The target was a nucleoside deaminase from Streptomyces.

Target sequence: MWLAIEQARRNPEWPFGAVIVDTRTGEVLGSGVNTGDDSPLLHGEVVAMNDYVRRQGNQGWADTTLYTTGEPCSMCMSAMAWANLRRVVWASSIDDIRRTGVIQIDLTARQVAASARSFYKPVLLLGGVLADHTNHLFREAQRLRESLPDASGVQHG

Starting minibinder sequence: QKAKDILITLKRALEEIDPDADELFEEYEEAKPDDEETATKELEKVLKQIKKDYGDKLSIYYNLDD

In silico complex, binder last:
């Protein structure tokens, strides 16, 4: 989790950081942070998954664990379902993030996984790891955003 | 394999939260289970204790079925 938090520090206004590790060795195989300024698709998890493919190829997802500072939104969780990325660990819940003022789709990672149950059976969904630390990151991020107007109209997650 | 991989992930996560968490995994580490059935039994023991000690802090969903 600490490495995902390190990624999140690269975007203080949108502190969504992620790392993908080899489950057995703990080796970091991909990493990323929200780069929503470049594209609304580039959530921390998607950036990390793209980095993983660039470094490892489109293979081996089932032997990895993704760590993220925030519970994956339905877009990112669906991407993990397509990849068969079966072990997901997060810190702040969607509800925790919403309480800080961030717009969130009101659909949990577990609910998305249940809707994909015909082809996706995650092995582990673990939330709340260092949530007190990441909740602080999201509260500070909201304070930073409130001091700046958002002229783009693009939502971040 | 699934139970062993879950135990590794849980151990890493709890060590970030609580330096005393290693005690929860001592029986598993001593047993060194070679098969999935034995590893599953150790996982269930660890999960029961985690729910007791950390139940309000952590949300856990796991699935060992094919």
């Amino acid at each position: 989790m600490w490495l995902a938090i390190e990624q999140a520090r690269r975007n203080p206004e949108w502190p969504f950081g992620a790392v993908i590790v080899d489950t057995r060795t703990g080796e970091v195989l991909g990493s990323g942070v929200n780069t929503g300024d470049d594209s609304p698709l580039l959530h921390g998890e998607v950036v990390a998954m793209n980095d993983y493919v660039r470094r490892q190829g489109n293979q081996g997802w089932a032997d990895t664990t993704l760590y993220t500072t925030g519970e994956p939104c339905s877009m990112c969780m669906s991407a993990m379902a397509w990849a068969n990325l079966r072990r997901v660990v997060w810190a702040s819940s969607i509800d925790d993030i919403r309480r800080t003022g961030v717009i969130q789709i009101d659909l949990t990672a577990r609910q998305v996984a249940a809707s994909a149950r015909s082809f996706y059976k995650p092995v582990l969904l673990l939330g709340g790891v260092l949530a007190d630390h990441t909740n602080h990151l999201f509260r500070e991020a909201q304070r930073l955003r409130e001091s700046l107007p958002d002229a783009s109209g693009v939502q971040h997650g | 394999q699934k139970a062993k991989d879950i135990l590794i992930t849980l151990k890493r996560a709890l060590e970030e939260i609580d330096p005393d968490a290693d005690e929860l995994f001592e029986e598993y580490e001593e047993a060194k289970p070679d098969d999935e059935e034995t590893a599953t039994k150790e996982l269930e023991k660890v999960l029961k204790q985690i729910k007791k000690d950390y139940g309000d802090k952590l949300s856990i969903y796991y699935n060992l079925d094919d």

Every structure and change in binding described here was computed, and none was measured.

## Candidate 1: positions 2 and 13

The binder's first helix received leucine in place of Lys2 and serine in place of Ala13. Lys2 had rested on target Val123, near the like charge of target Arg86, and Ala13 had lain against target Val129.

The predicted effect was neutral, so the starting design remained the parent sequence. Ser13 kept the Val129 contact, while Leu2 only grazed the target. Binder Asp65 gained a backbone hydrogen bond to target Arg86, and binder Ile6 lost contact with target Leu124, changes that may have cancelled out.

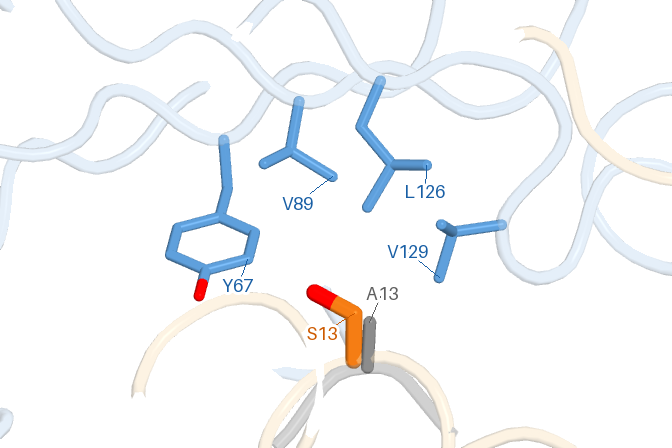
Serine in place of binder Ala13, with the old side chain gray, the new one orange, and target Tyr67, Val89, Leu126 and Val129 blue. Here and below, any dashes link polar atoms that lie close in one sampled model; the description keeps to bonds found in a majority of the models.

## Candidate 2: positions 16 and 58

This binder had lysine in place of Glu16 and threonine in place of Leu58. From the helix, Glu16 had touched target Met1 and Trp2 and hydrogen-bonded to their backbone. Leu58, in a loop, had covered target Gly128 and Val129.

The predicted effect was strongly negative, and the binder could not be placed reliably. Charge reversal at the target's amino terminus and lost hydrophobic cover were both plausible causes.

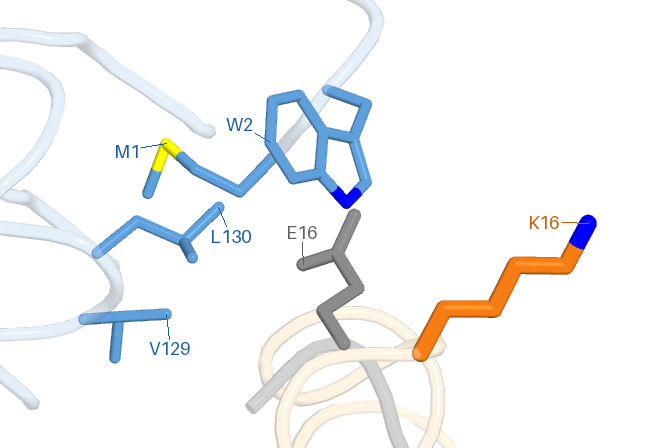
Lysine in place of binder Glu16, with target Met1 and Trp2.

## Candidate 3: positions 60 and 62

The binder's strand took arginine in place of Ile60 and glutamine in place of Tyr62. Ile60 had leaned on target Leu126 and made a backbone hydrogen bond to target Arg110. Tyr62 had merely brushed target Val123 and Leu124.

Together they had a large negative predicted effect, leaving no convincing complex. Arginine probably suited neither the hydrophobic Leu126 nor the positive Arg110, though losing the tyrosine may also have mattered.

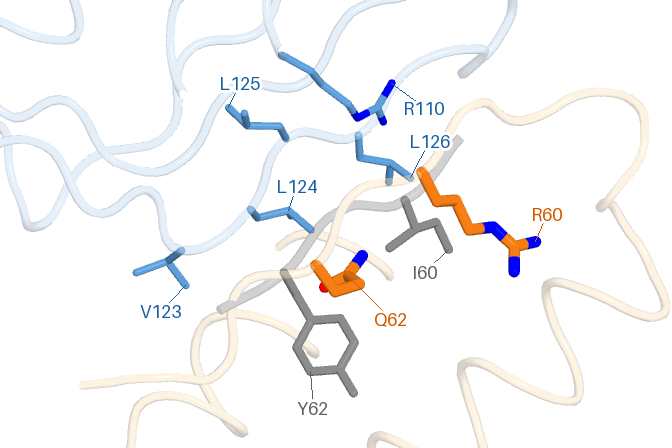
Arginine in place of binder Ile60 and glutamine in place of Tyr62, with target Arg110, Leu124 and Leu126.

## Candidate 4: positions 2 and 13

Isoleucine went in place of binder Lys2, which had contacted target Val123, and leucine in place of Ala13, which had contacted target Val129.

The predicted effect was negative. Ile2 hardly reached Val123, whereas Leu13 spread across target Tyr67, Val89, Leu126 and Val129. However, binder Ile6 and Leu10 lost target Leu124 and Leu126, respectively, and binder Glu16 lost its hydrogen bond to target Trp2. The larger side chain may have propped the helix away, gaining contacts at its neighbours' expense.

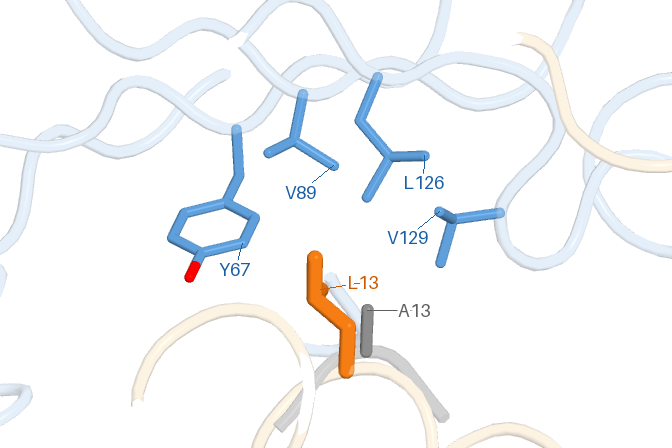
Leucine in place of binder Ala13, with target Tyr67, Val89, Leu126 and Val129.

## Candidate 5: positions 12 and 58

Next came serine in place of binder Arg12, which had hydrogen-bonded to the backbone of target Thr23, and asparagine in place of Leu58, which had covered target Gly128 and Val129.

The predicted effect was sharply negative, with no dependable binding arrangement. Serine was probably too short to reach Thr23, and asparagine may have been too polar for Val129.

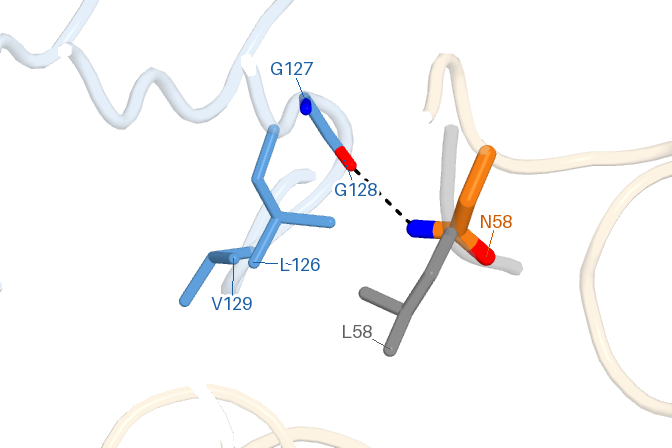
Asparagine in place of binder Leu58, with target Gly128 and Val129.

## Candidate 6: positions 6 and 13

The binder helix carried tryptophan in place of Ile6 and valine in place of Ala13. Ile6 had nestled against target Val123 and Leu124, and Ala13 against target Val129.

A strongly negative predicted effect followed, and the binder's position became uncertain. Both substitutions added bulk to the same helical face, which may have kept it from seating.

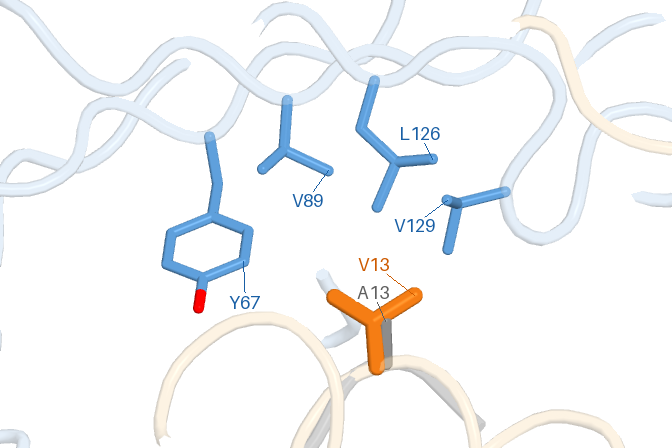
Valine in place of binder Ala13, with target Tyr67, Val89 and Val129.

## Candidate 7: positions 59 and 60

The binder strand received aspartate in place of Ser59 and valine in place of Ile60. Ser59 had paired backbone to backbone with target Gly127, while Ile60 had engaged target Leu126 and Arg110.

The predicted effect was negligible, and the parent sequence stayed. Those contacts all survived, and Asp59 added a salt bridge to Arg110. Either that bridge was worth little or the smaller valine offset it.

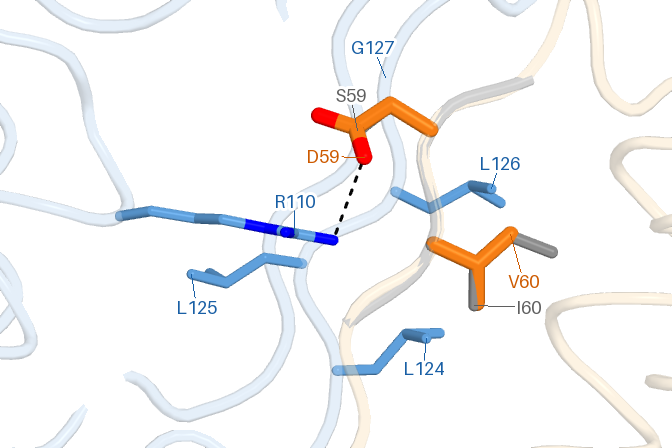
Aspartate in place of binder Ser59 and valine in place of Ile60, with target Arg110, Leu126 and Gly127.

## Candidate 8: positions 9 and 57

Here the binder had valine in place of Thr9 and arginine in place of Lys57. Thr9, in the helix, had sat against target Leu124, and Lys57, in a loop, had skimmed target Gly127 and Gly128.

The predicted effect was positive, and this became the parent sequence. Val9 reached target Thr65 as well as Leu124, while Arg57 stayed peripheral. Binder Asp5 and Ile8 gained packing against target Arg87 and Arg24, respectively. Exchanging a hydroxyl for a methyl group may have seated the helix better, although valine was not tested alone.

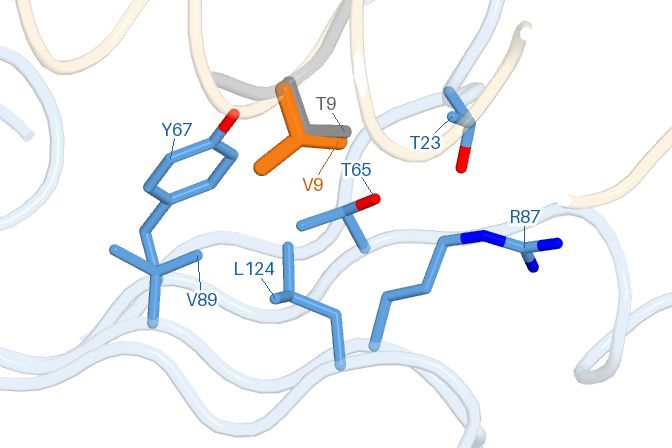
Valine in place of binder Thr9, with target Thr65 and Leu124.

## Candidate 9: positions 5 and 63

The binder substitutions were serine in place of Asp5 and aspartate in place of Asn63. Asp5 had touched target Thr23 and formed salt bridges with target Arg24 and Arg87. Asn63, just past the strand, had paired with the backbone of target Val123.

With a neutral predicted effect, neither was kept. Ser5 hydrogen-bonded to Arg87, Asp63 preserved the pairing, and binder Ile8 lost Arg24. The salt bridges appeared dispensable, perhaps because water competes well for surface charges.

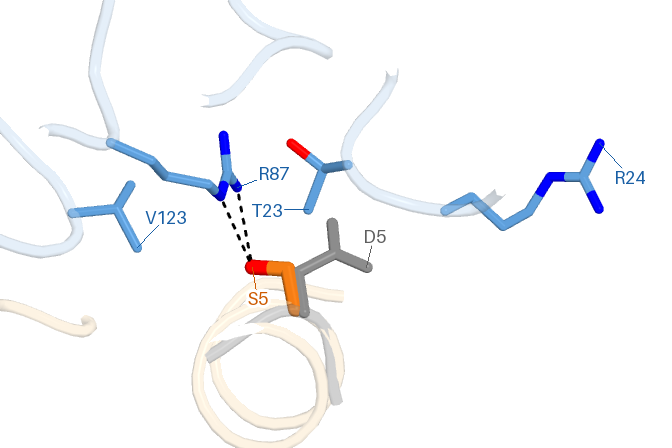
Serine in place of binder Asp5, with target Thr23, Arg24 and Arg87.

## Candidate 10: positions 60 and 63

Histidine was put in place of binder Ile60, which had rested on target Leu126, and tryptophan in place of Asn63, the backbone partner of target Val123.

The predicted effect was large and negative. Trp63 kept the pairing and added contacts with target Pro122 and Leu125, but His60 only grazed target Leu125 and Leu126. Lost hydrophobic packing within the strand probably outweighed anything gained beyond its end.

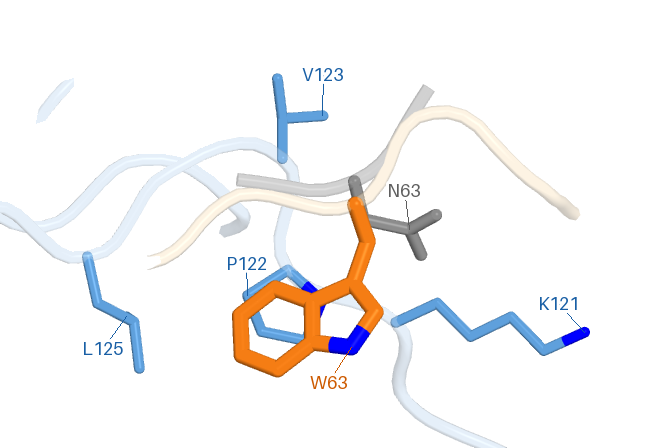
Tryptophan in place of binder Asn63, with target Pro122, Val123 and Leu125.

## Candidate 11: positions 16 and 17

The binder helix took tyrosine in place of Glu16 and valine in place of Ile17. Both old residues had touched target Leu130, and Glu16 had also hydrogen-bonded to target Met1 and Trp2.

This pair had a negative predicted effect. Tyr16 lay against Trp2 and Leu130 without the hydrogen bonds, Val17 made no lasting contact, and binder Asp5 lost packing against target Arg87. This end of the helix had probably loosened.

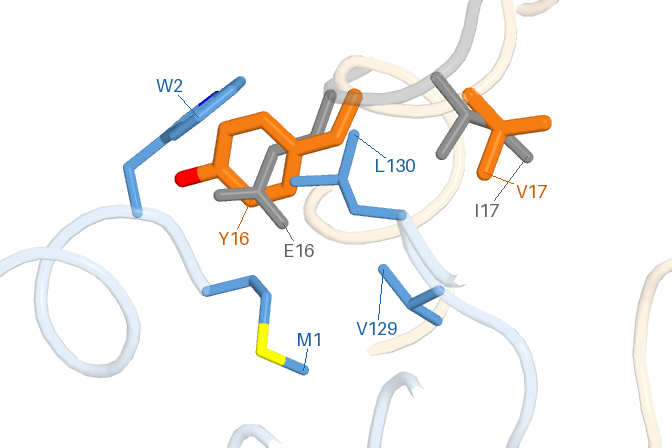
Tyrosine in place of binder Glu16 and valine in place of Ile17, with target Met1, Trp2 and Leu130.

## Candidate 12: positions 16 and 58

Asparagine stood in place of binder Glu16, the hydrogen-bond partner of target Met1 and Trp2, and isoleucine in place of Leu58, which had covered target Gly128 and Val129.

The predicted effect was negative. Asn16 touched only target Leu130, and Ile58 traded Val129 for target Leu126. Binder Ile17 and Asp5 also lost packing, against target Leu130 and Arg87 respectively. Asparagine seemingly lacked glutamate's reach and charge, and the altered branching at position 58 may have contributed.

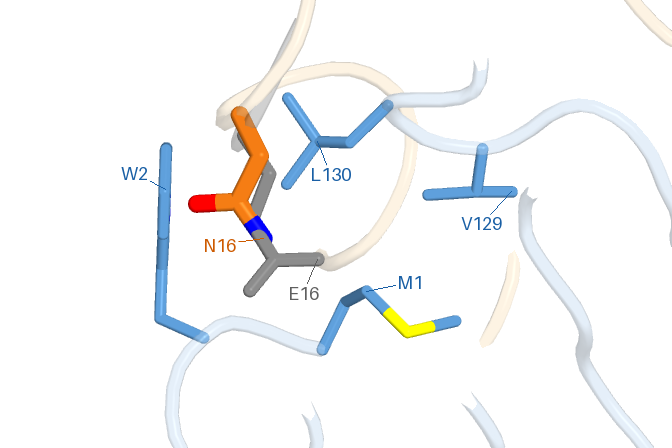
Asparagine in place of binder Glu16, with target Met1, Trp2 and Leu130.

## Candidate 13: positions 5 and 13

This binder combined serine in place of Asp5 with serine in place of Ala13. Asp5 had bridged to target Arg24 and Arg87, and Ala13 had touched target Val129.

The predicted effect was positive, so both entered the parent sequence. Ser5 hydrogen-bonded to Arg87, Ser13 stayed against Val129, and binder Ile8 lost Arg24. These contacts did not explain the gain. Each serine had appeared earlier in a neutral candidate with a different partner, so neither could be credited alone.

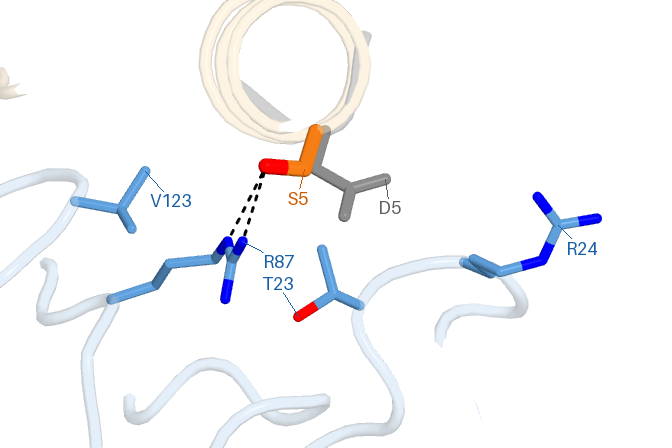
Serine in place of binder Asp5, with target Arg24 and Arg87.

## Candidate 14: positions 17 and 65

Methionine went in place of binder Ile17, which in this parent sequence had contacted target Val129, and glutamate in place of Asp65, a tail residue that had brushed target Arg86.

A positive predicted effect made this the new parent sequence. Met17 spanned target Val129 and Leu130, while Glu65 remained marginal. The longer, flexible hydrophobic side chain was the likelier contributor, though the substitutions were not separated.

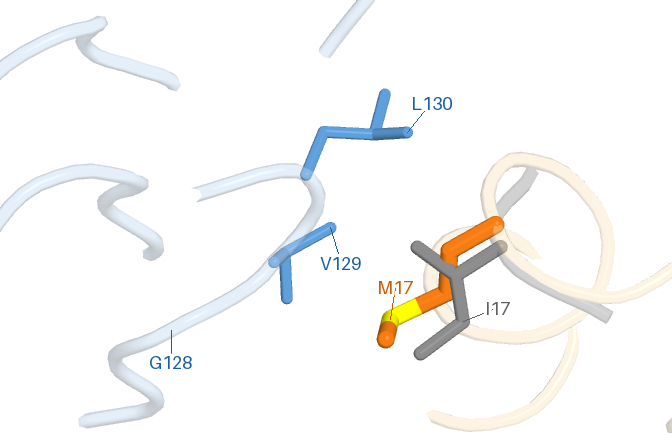
Methionine in place of binder Ile17, with target Val129 and Leu130.

## Candidate 15: positions 16 and 60

The binder received leucine in place of both Glu16 and Ile60. Glu16 had hydrogen-bonded to target Met1 and Trp2, and Ile60 had engaged target Leu126 and Arg110.

The predicted effect was strongly negative. Leu16 touched target Met1 and Leu130, and Leu60 still met Leu126, but the hydrogen bonds at both positions disappeared. Hydrophobic contact apparently could not make up for them.

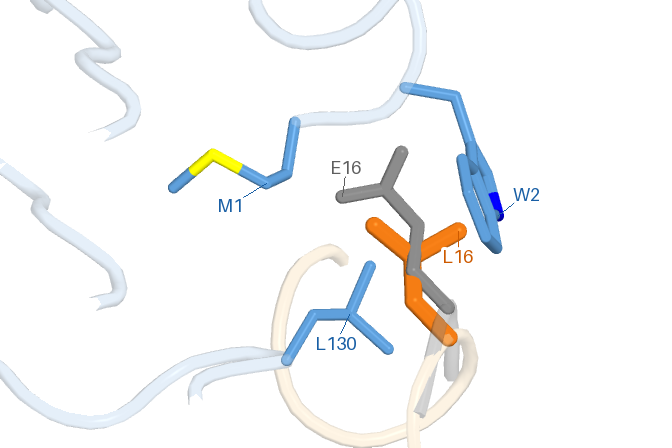
Leucine in place of binder Glu16, with target Met1, Trp2 and Leu130.

## Candidate 16: positions 57 and 62

This candidate had alanine in place of binder Arg57 and glutamate in place of Tyr62. Arg57 had only skimmed target Gly127 and Gly128, as Tyr62 had target Val123 and Leu124.

The predicted effect was severely negative, and no reliable complex emerged. Such light contacts did not explain the loss. Tyrosine may have supported the binder's own fold, which would also fit the earlier glutamine result.

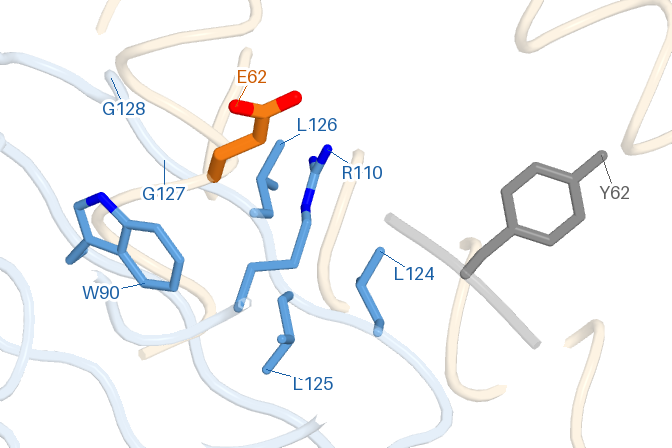
Glutamate in place of binder Tyr62, overlaid on the parent sequence's pose, with target Arg110, Leu124 and Leu126.

## Candidate 17: positions 16 and 61

Leucine in place of binder Glu16 was paired with aspartate in place of Tyr61. Glu16 had hydrogen-bonded to target Met1 and Trp2. Tyr61 had lain against target Arg110 and Leu125, pairing with the latter's backbone.

Their predicted effect was strongly negative. Leu16 kept the packing without the hydrogen bonds. Asp61 retained the backbone pairing and formed a salt bridge with Arg110, but lost packing against Leu125, and binder Ile60 lost its bond to Arg110. The new charge pair seemingly could not repay those losses.

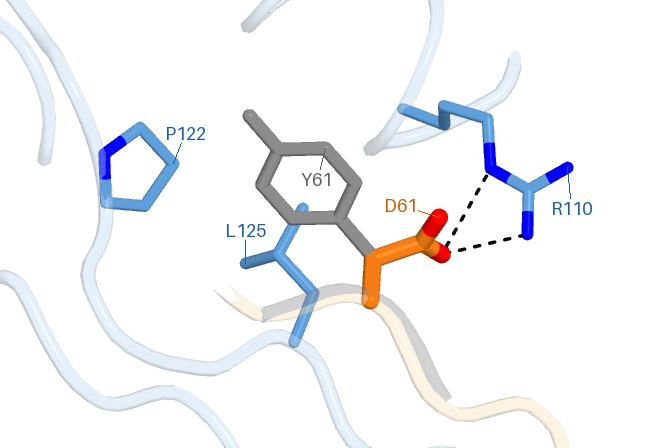
Aspartate in place of binder Tyr61, with target Arg110, Pro122 and Leu125.

## Candidate 18: positions 10 and 58

The binder carried glycine in place of Leu10, which had rested on target Leu126, and glutamine in place of Leu58, which had covered target Gly128 and Val129.

The predicted effect was heavily negative, with no trustworthy placement. Removing both leucines probably stripped the hydrophobic centre of the interface, and glycine may also have destabilized the helix.

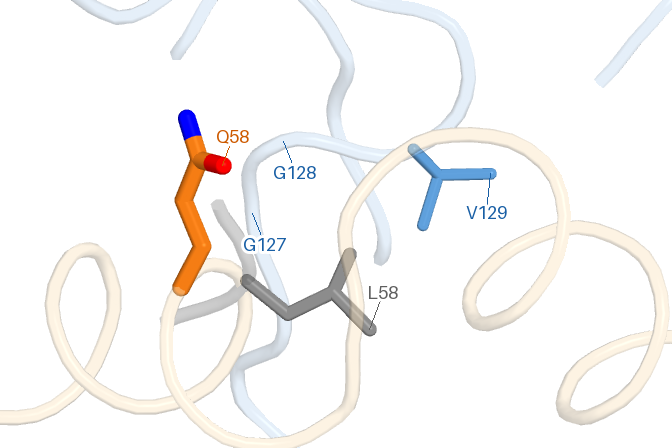
Glutamine in place of binder Leu58, with target Gly127, Gly128 and Val129.

## Candidate 19: positions 12 and 17

Threonine went in place of both Arg12 and Met17 in the binder. Arg12 had hydrogen-bonded to the backbone of target Thr23, and Met17 had spanned target Val129 and Leu130.

The predicted effect was negative. Thr17 still touched both residues, but Thr12 merely brushed target Tyr67. The lost hydrogen bond was the more visible explanation, though a smaller residue at position 17 may also have cost something.

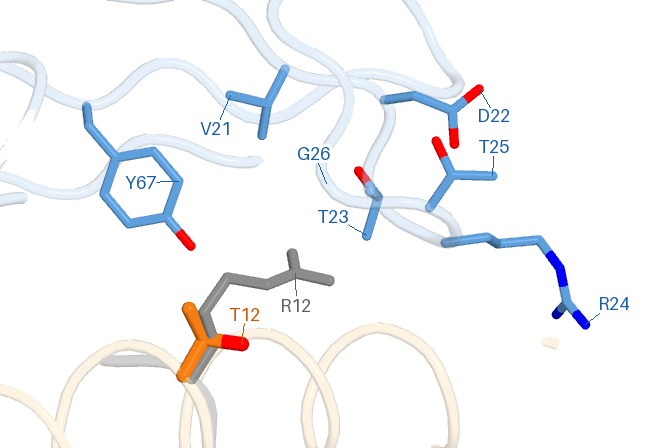
Threonine in place of binder Arg12, with target Thr23 and Tyr67.

## What the predictions favored

Candidate 14 was the best overall, with a large positive predicted effect relative to the start. It carried serine in place of Asp5 and Ala13, valine in place of Thr9, methionine in place of Ile17, arginine in place of Lys57 and glutamate in place of Asp65.

Final sequence: QKAKSILIVLKRSLEEMDPDADELFEEYEEAKPDDEETATKELEKVLKQIKKDYGDRLSIYYNLED

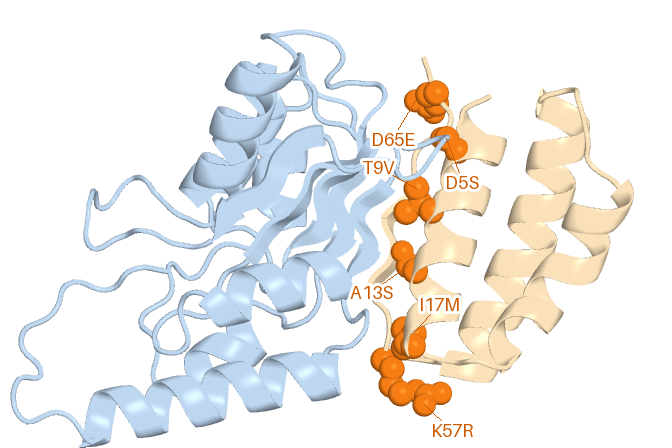
The whole final complex, with the target pale blue, the binder pale orange and the side chains that differ from the start as orange spheres.

The predictions favored a helix and strand that together covered the target from Val123 to Leu130. Binder Ser59, Tyr61 and Asn63 paired with the target backbone, while Ile6, Val9, Leu10, Met17, Leu58, Ile60 and Tyr61 supplied hydrophobic packing. Long polar side chains tied down the helix, with binder Glu16 reaching target Met1 and Trp2, and binder Arg12 reaching target Thr23.

Because substitutions came in pairs, individual preferences remained inferences. The favored binders had a small residue at position 13, serine or aspartate at 5, leucine at 58, isoleucine or valine at 60, and tyrosine at 61 and 62. The predictions went against candidates that added bulk at 6 or 13, replaced Arg12 or Glu16, or put polar residues at 58 or 60. New salt bridges to target Arg110 brought no evident benefit, nor did extra contacts that came with the loss of existing packing or hydrogen bonds.